# Editing a helical minibinder against a streptococcal ABC transporter protein

The target was a *Streptococcus* protein annotated as an ABC transporter ATP-binding protein, though the sequence used here may cover only one domain. Its binding site brought together strands, helices and loops, mixing hydrophobic and aromatic side chains with several charged ones.

Target sequence: MKTKEIMGILEEMKLGIFATVDEAGNPHARPIHITAANEDGIFFMTGSETHFYRQLIEDGRVALSALSEEEYLIQVIRIEGRARLASQELLDKVFSDNDYIQHVYKDEESQKTMRIFQIYEGDGFYHSLTQGHRYLFSIGGDNEGQARSL

The starting minibinder, 93 residues long: HDDDDDDDDDDDAKFERLMRKLEALIQEVEEMLEEGDYDDVDNYSQIFFSFVYDYIKKHGLKDPEKLKRIKKAMDRFGDVAEEVKEAKKKAKQ

Backbone model:
């Protein structure tokens, strides 16, 4: 299984639990919508006035856990890595491509606070609980985008 | 090609899974009011509407009863999310 295939699965999961640390080193976690996931990383949004935003800016370490349950397939993806702000160009594209965002950020004040982040490097683990398949993979590594079977 | 009857059953199961997710998200935002923890309301809103739009994109929404149920869920979520946002504003002053 290739890293890009695992990222496609993660994108289809739509939701992950993202853990971060505050300035005192205390952990925090919350569900986050996964806007996109590909070979370049995992892309997601949060408002600039949230604790999540502050923790991403001030520390940048992130752990992601995502689980998908389909009729005969249970999949888990875990990633530990670092996040950074993505470009304004990408934010503008996400806004234009995703009509649902207008339901979340209905006024100009809200839209000004929106920020997009990228997990740009890290190590990951894929596990199909129902099939028993296990793979290690990395984002932003020096490899060929190949996952390694366990 | 596949049988239309089989496709209908599969679509209904996917719809019911969507509705369970939407209801759980409504309950999470209701809990935010009870707990006084308002920070994540926009995160839940992103998730809620992304599930709705993804379902419509993949499966359409031709069934009037499914449309009615989704609209009702969207209205319920919107109302509770606005209550949380108002509570957040009051807590910041």
């Amino acid at each position: 299984m290739k890293t890009k295939e695992i990222m496609g699965i993660l994108e289809e999961m739509k939701l992950g639990i993202f853990a971060t640390v505050d300035e005192a080193g205390n952990p925090h976690a919350r569900p986050i919508h996964i806007t996109a996931a590909n070979e370049d990383g995992i892309f997601f949004m949060t408002g600039s006035e949230t604790h999540f935003y502050r923790q991403l800016i001030e520390d940048g370490r992130v752990a992601l856990s995502a689980l998908s349950e389909e009729e005969y397939l249970i999949q888990v993806i875990r990633i530990e890595g670092r996040a950074r702000l993505a470009s304004q160009e990408l934010l503008d594209k996400v806004f234009s491509d995703n009509d649902y965002i207008q339901h979340v950020y209905k006024d100009e004040e809200s839209q000004k606070t929106m920020r997009i982040f990228q997990i740009y490097e890290g190590d990951g683990f894929y596990h199909s609980l129902t099939q028993g398949h296990r793979y290690l993979f990395s984002i932003g590594g020096d490899n060929e985008g190949q996952a390694r079977s366990l | 090609h596949d049988d239309d009857d089989d496709d209908d059953d599969d679509d209904d199961a996917k719809f019911e899974r969507l509705m369970r997710k939407l209801e759980a998200l409504i309950q999470e935002v209701e809990e935010m009011l009870e707990e006084g923890d308002y920070d994540d309301v926009d995160n839940y809103s992103q998730i809620f509407f992304s599930f709705v739009y993804d379902y419509i994109k993949k499966h359409g929404l031709k069934d009037p009863e499914k449309l009615k149920r989704i609209k009702k869920a969207m209205d319920r979520f919107g109302d509770v999310a606005e209550e949380v946002k108002e509570a957040k504003k009051k807590a910041k002053q």

The binder met the target mainly through its second helix. The beginning of that helix lay by target Arg30, Thr50 and His51. Its middle crossed the strand residues Ile32, His33 and Met45 and the stretch from Asp99 to Tyr105, and its far end reached target Glu12 and Lys14.

Each mutant was made from the running best and compared with it. Every structure and outcome here reflects how a prediction model saw the interface, and none was measured in a lab.

## The middle of the second helix

The first mutant combined N43Q and E82R, and it ranked about the same as the starting design. Binder Asn43 had rested against target Ile32. The longer glutamine kept that contact and added hydrogen bonds to the backbone of target His33 and Met45, but binder Ile47 lost touch with target Pro31 and Ile32. Position 82, in the third helix, had no stable target contact with either side chain. The gains and losses may have cancelled, and neither edit was kept.

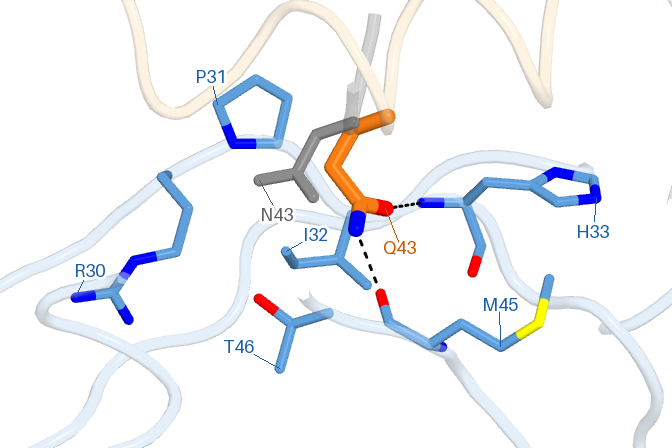
N43Q beside target Ile32, His33 and Met45, with the old side chain in gray, the new one in orange and target residues in blue. In every panel, a dashed line is a polar contact in that particular model; only those that persist from model to model count as bonds in the text.

With Q46L, predicted affinity rose sharply. Binder Gln46 had touched target Met45 and Val104 and formed a hydrogen bond with Tyr105. Leucine gave up that bond but nestled among target His33, Met45, Ile101, Val104 and Tyr105. This largely hydrophobic pocket probably suited a nonpolar side chain better than an amide, which is costly to pull out of water.

Nearby, binder Asn43 gained a hydrogen bond to the backbone of target His33, while binder Ser50 lost its packing with His33 and binder Tyr53 parted from target His103. This mutant became the running best.

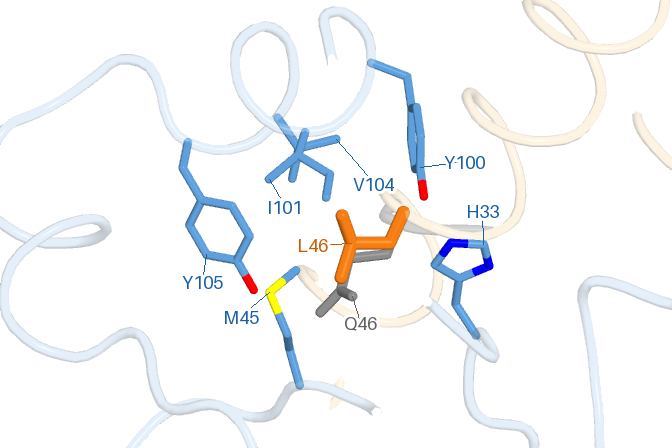
Q46L among target His33, Met45, Tyr100, Ile101, Val104 and Tyr105.

## The flanking helices and the His51 edge

D3G left predicted affinity essentially unchanged. Near the beginning of the binder's first helix, neither aspartate nor glycine made lasting contact with the target, so the lost charge apparently mattered little. Asp3 stayed.

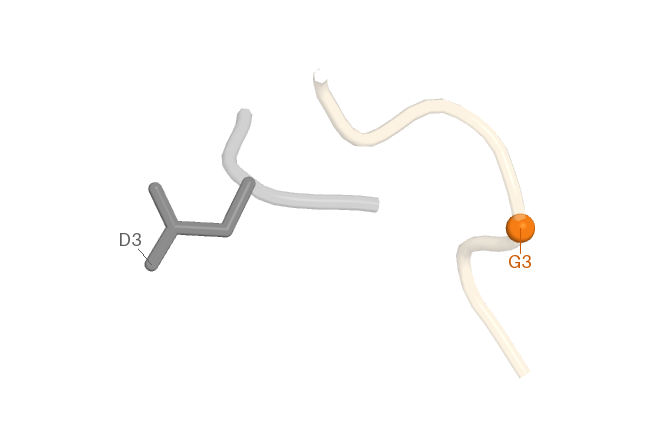
D3G, with the old binder laid onto the new pose and no target residue near enough to draw.

The D39E mutant ranked level with the running best. Binder Asp39, early in the second helix, already lay against target Thr50 and His51 and formed a hydrogen bond with the His51 backbone. Glutamate preserved these contacts and added bonds to the target's Phe52 backbone and His51 side chain. Extra hydrogen bonds can bring little when water competes for them or a longer side chain must be held still, which may have applied here. The edit was dropped.

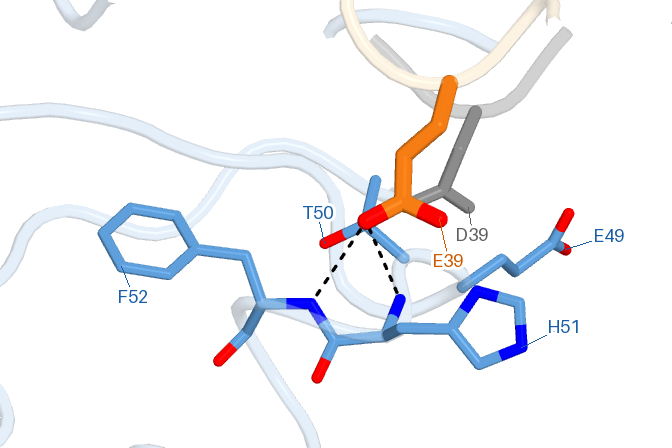
D39E next to target Glu49, Thr50, His51 and Phe52.

G78S was expected neither to help nor to hurt. Serine is generally more comfortable in a helix than glycine, but neither residue engaged the target from this spot in the binder's third helix. The running best kept Gly78.

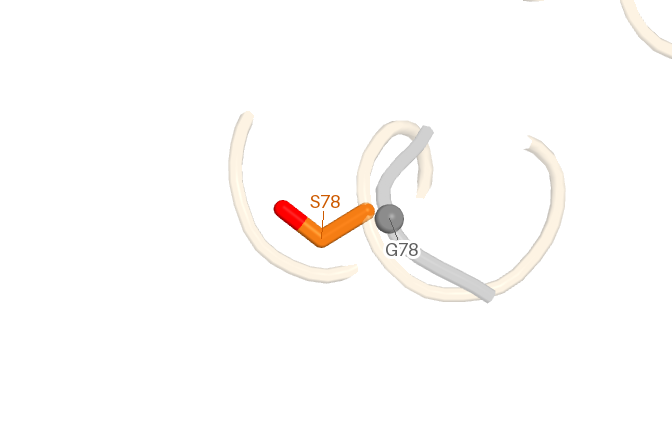
G78S, with no target residue close enough to be shown.

## The face along His33 and Tyr100

When D40N and S50T were made together, predicted affinity fell steeply. Binder Asp40 had only grazed target Arg30, and asparagine made fuller contact but removed a negative charge near that arginine. Binder Ser50 had leaned on target Tyr100, whereas threonine also reached Lys14 and His33 and formed a hydrogen bond with the latter. Meanwhile, binder Asn43 lost its bond to the His33 backbone.

Lost charge attraction or crowding by the branched threonine could have been responsible, but the two effects could not be separated. Both edits were discarded.

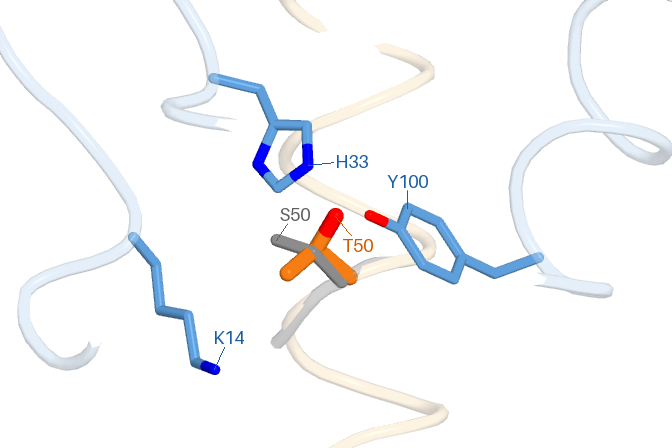
S50T with target Lys14, His33 and Tyr100.

F49N ranked worse than the running best. The ring of binder Phe49 had lain against target His103, while asparagine touched Tyr100 and Val104 instead. A small polar amide was probably a poor substitute for a broad ring on this aromatic and hydrophobic surface, and Phe49 remained.

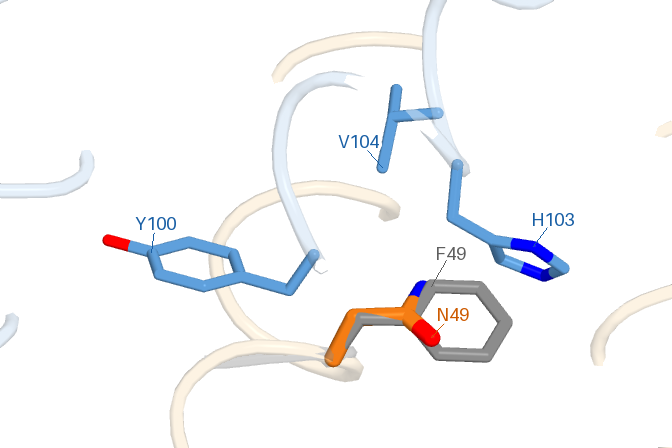
F49N near target Tyr100, His103 and Val104.

Predicted affinity was lower for the mutant pairing L46I with F51Y. At binder position 46, isoleucine still met target His33, Met45 and Val104 but no longer reached Ile101 or Tyr105. Binder Phe51 had covered target Lys14 and Leu15, whereas tyrosine merely brushed Leu15. Among other shifts, binder Asn43 traded its bond to the target's His33 backbone for one to Thr46, and binder Tyr53 left target Asp99.

Isoleucine branches closer to the backbone than leucine, and tyrosine adds a polar hydroxyl, so either edit could have disturbed the fit. Neither was carried forward.

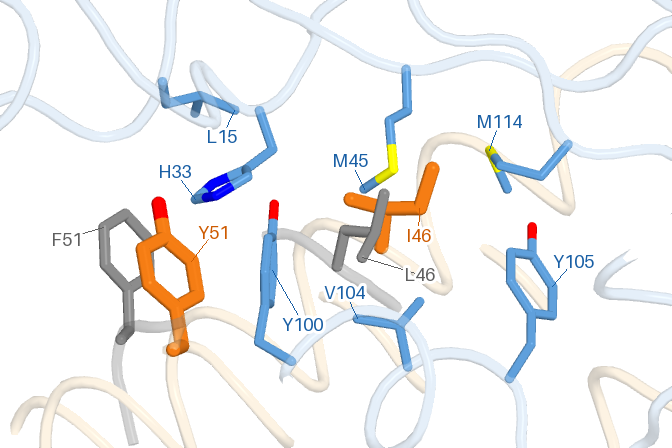
L46I and F51Y with target residues including Leu15, His33, Met45, Val104 and Tyr105.

N43W together with S50L was expected to hurt badly. Binder Asn43 had been touching target Ile32 and bonding to the backbone of Pro31 and His33, while binder Ser50 sat against target Tyr100. The mutant could not be placed on the target with confidence, so its contacts offered no explanation. Two larger, greasier side chains may simply not have fitted where small polar ones had been. The running best stood.

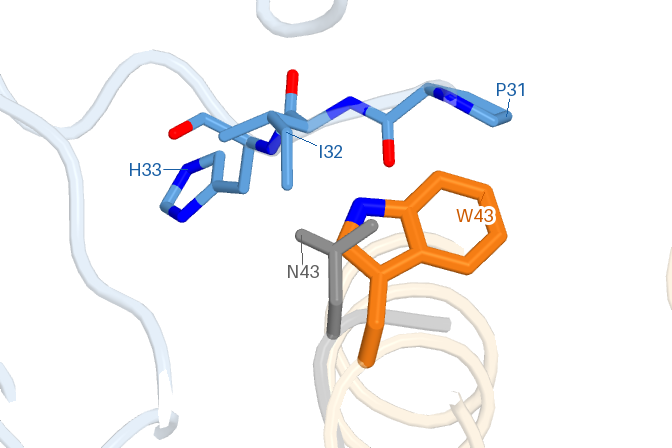
N43W alongside target Pro31, Ile32 and His33.

The combination of L46T and K58R brought a large decrease in predicted affinity. Of the target residues that had surrounded binder Leu46, threonine touched only His33. At the far end of the helix, arginine preserved the salt bridge that binder Lys58 had made with target Glu12, but put its positive charge close to target Lys14. Binder Asn43 again swapped its His33 backbone bond for one to target Thr46.

An underfilled pocket seemed a likely cause, although charge repulsion could have contributed. Both edits were left behind.

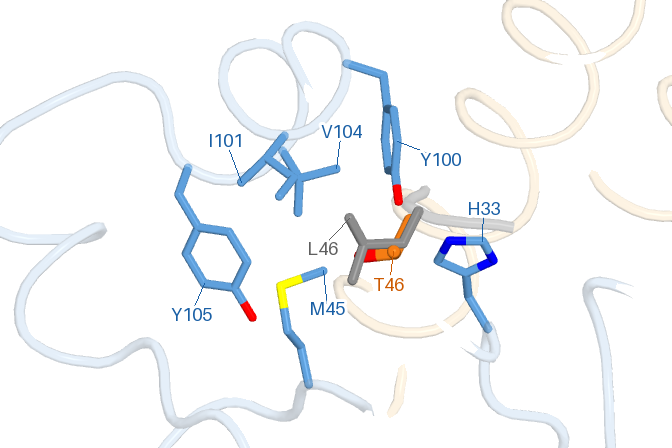
L46T amid target His33, Met45, Tyr100, Ile101, Val104 and Tyr105.

## The third helix near Val104

Predicted affinity increased with K85D and K89R, both in the binder's third helix. Binder Lys85 had made only glancing contact with target Val104, and aspartate made no consistent contact at all. Position 89 had no settled target partner before or after.

The contacts did not explain this result. A change in the binder's charge balance or helix stability was conceivable, but neither edit could be credited alone. Both joined Q46L in the new running best.

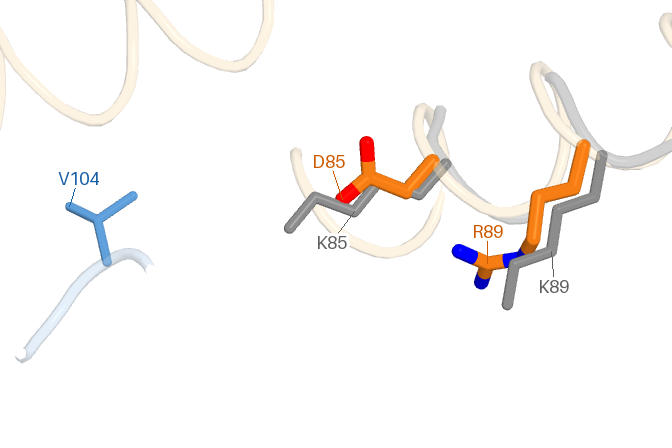
K85D and K89R, shown with target Val104.

## The surface from Asp99 to Tyr105

Y53M lowered predicted affinity. Binder Tyr53 had stretched across target Asp99 and Tyr100, while methionine only skimmed Tyr100. Binder Leu46 picked up a contact with Tyr100, but salt bridges disappeared between binder Asp54 and target Lys14 and between binder Lys92 and target Glu49. A flat, rigid ring probably covered this patch better than a flexible chain, and Tyr53 was retained.

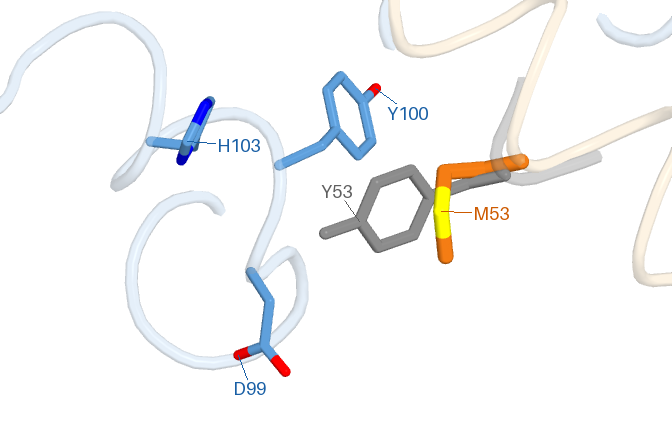
Y53M beside target Asp99, Tyr100 and His103.

A mutant carrying L46I and F49D ranked far worse. Isoleucine at binder position 46 kept target Met45 and Tyr105 and found Met114, but lost His33, Ile101 and Val104. Binder Phe49 had contacted target His103 and Val104 in the running best, and aspartate held only Val104. Binder Asn43 also lost its bonds to the backbone of target His33 and Met45, gaining one to Thr46.

Placing a charge against a valine while reshaping the pocket residue plausibly carried two costs, though their shares were unknown. Neither edit was adopted.

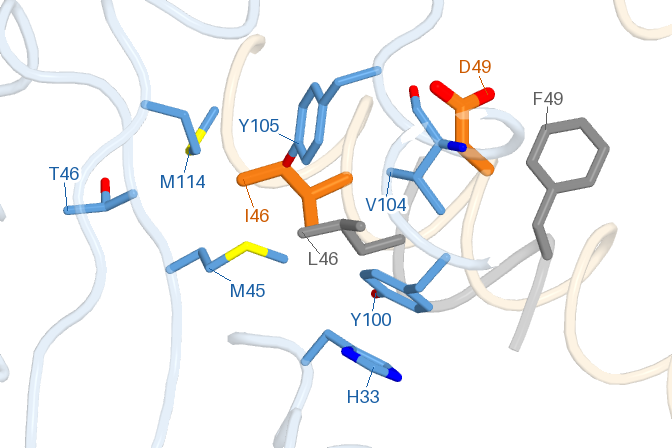
L46I and F49D with target residues including His33, Met45, Val104, Tyr105 and Met114.

With D42L alone, predicted affinity was much lower. Binder Asp42 sat against target Tyr105, and so did leucine, so the direct contact did not account for the drop. The differences lay nearby. Binder Asp40 lost contact with target Arg30, and binder Asn43 exchanged its hydrogen bond to the target's Met45 backbone for one to the Pro31 backbone. Aspartate may have helped hold this part of the helix in position, and it stayed in the design.

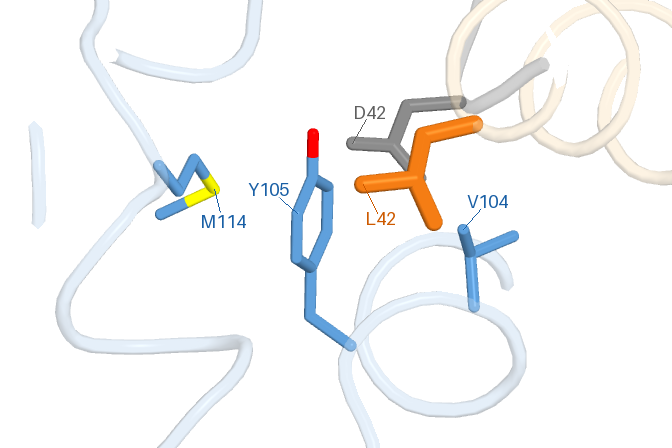
D42L near target Val104, Tyr105 and Met114.

L46E was expected to hurt a great deal. Glutamate at binder position 46 formed hydrogen bonds with target His33 and Tyr105 and still touched Val104, but it gave up leucine's contacts with Met45 and Ile101. Binder Tyr53 regained target His103, while binder Asn43 lost its bond to the Met45 backbone. The new hydrogen bonds probably could not repay the cost of burying a charge in a largely nonpolar pocket. Leu46 was kept.

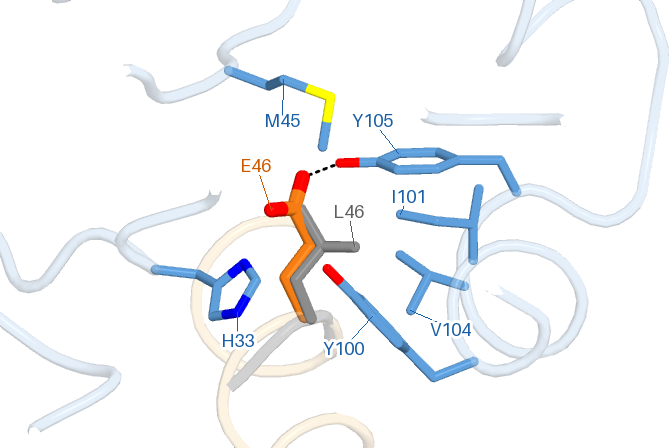
L46E surrounded by target His33, Met45, Tyr100, Ile101, Val104 and Tyr105.

Pairing D42L with G78S made predicted affinity fall far below that of the running best. Leucine again took over binder Asp42's contact with target Tyr105, and binder position 78 still had no lasting partner. Binder Asn43 once more switched from the target's Met45 backbone to that of Pro31, and binder Phe49 lost target Val104. Since D42L alone had caused a large drop and G78S had been neutral in an earlier design, the leucine was the likely cause. The pair was not kept.

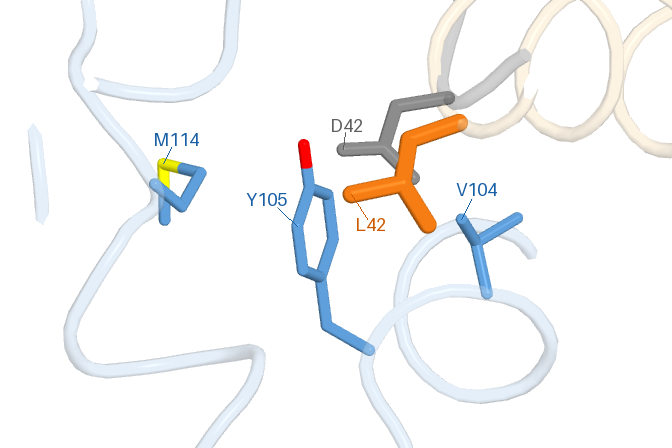
D42L in the double mutant, with target Val104, Tyr105 and Met114.

## The whole interface

The best design overall carried Q46L, K85D and K89R. It ranked far better than the starting design, and its interface was predicted with confidence.

Final sequence: HDDDDDDDDDDDAKFERLMRKLEALIQEVEEMLEEGDYDDVDNYSLIFFSFVYDYIKKHGLKDPEKLKRIKKAMDRFGDVAEEVDEAKRKAKQ

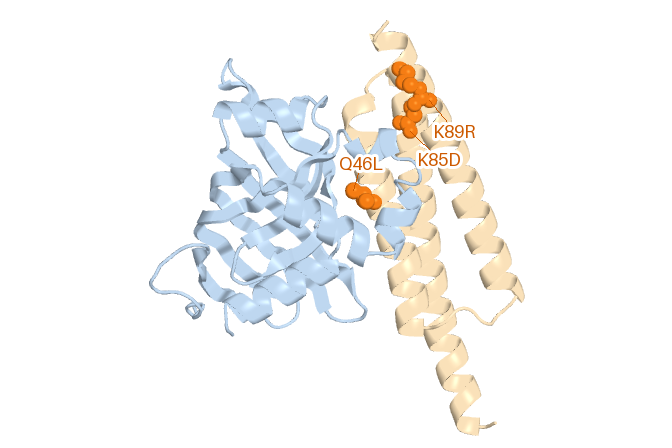
The final complex, with the target in pale blue, the binder in pale orange and the side chains that differ from the start as orange spheres.

Above all, the predictions favored leucine at binder position 46, filling the pocket formed by target His33, Met45, Ile101, Val104 and Tyr105. Glutamine and glutamate ranked far worse there despite their hydrogen bonds. Isoleucine and threonine reached less of the pocket and appeared only in double mutants with lower predicted affinity.

The predictions also favored aromatic rings at binder positions 49 and 53, with phenylalanine against target His103 and Val104 and tyrosine against Asp99 and Tyr100. Elsewhere they favored small polar residues. Binder Asp42 ranked far better than leucine, and the best design retained Ser50 and Asn43, the latter bonded to the backbone of target His33 and Met45. The evidence at positions 43 and 50 came only from paired edits, one of which tolerated glutamine at 43.

Around this core, binder Ile47 and Phe51 covered target Leu15, and binder Asp54, Lys58 and Lys92 formed modelled salt bridges with target Lys14, Glu12 and Glu49, although none of these positions was tested alone. Binder Asp85 and Arg89 were favored as a pair, for no reason visible in the contacts.

The predictions argued against putting a polar or charged residue in the pocket, removing the rings at 49 and 53, placing leucine at 42, or adding bulk at 43 and 50 together. Against this target, they rewarded a well-shaped hydrophobic fit in the pocket more than additional hydrogen bonds.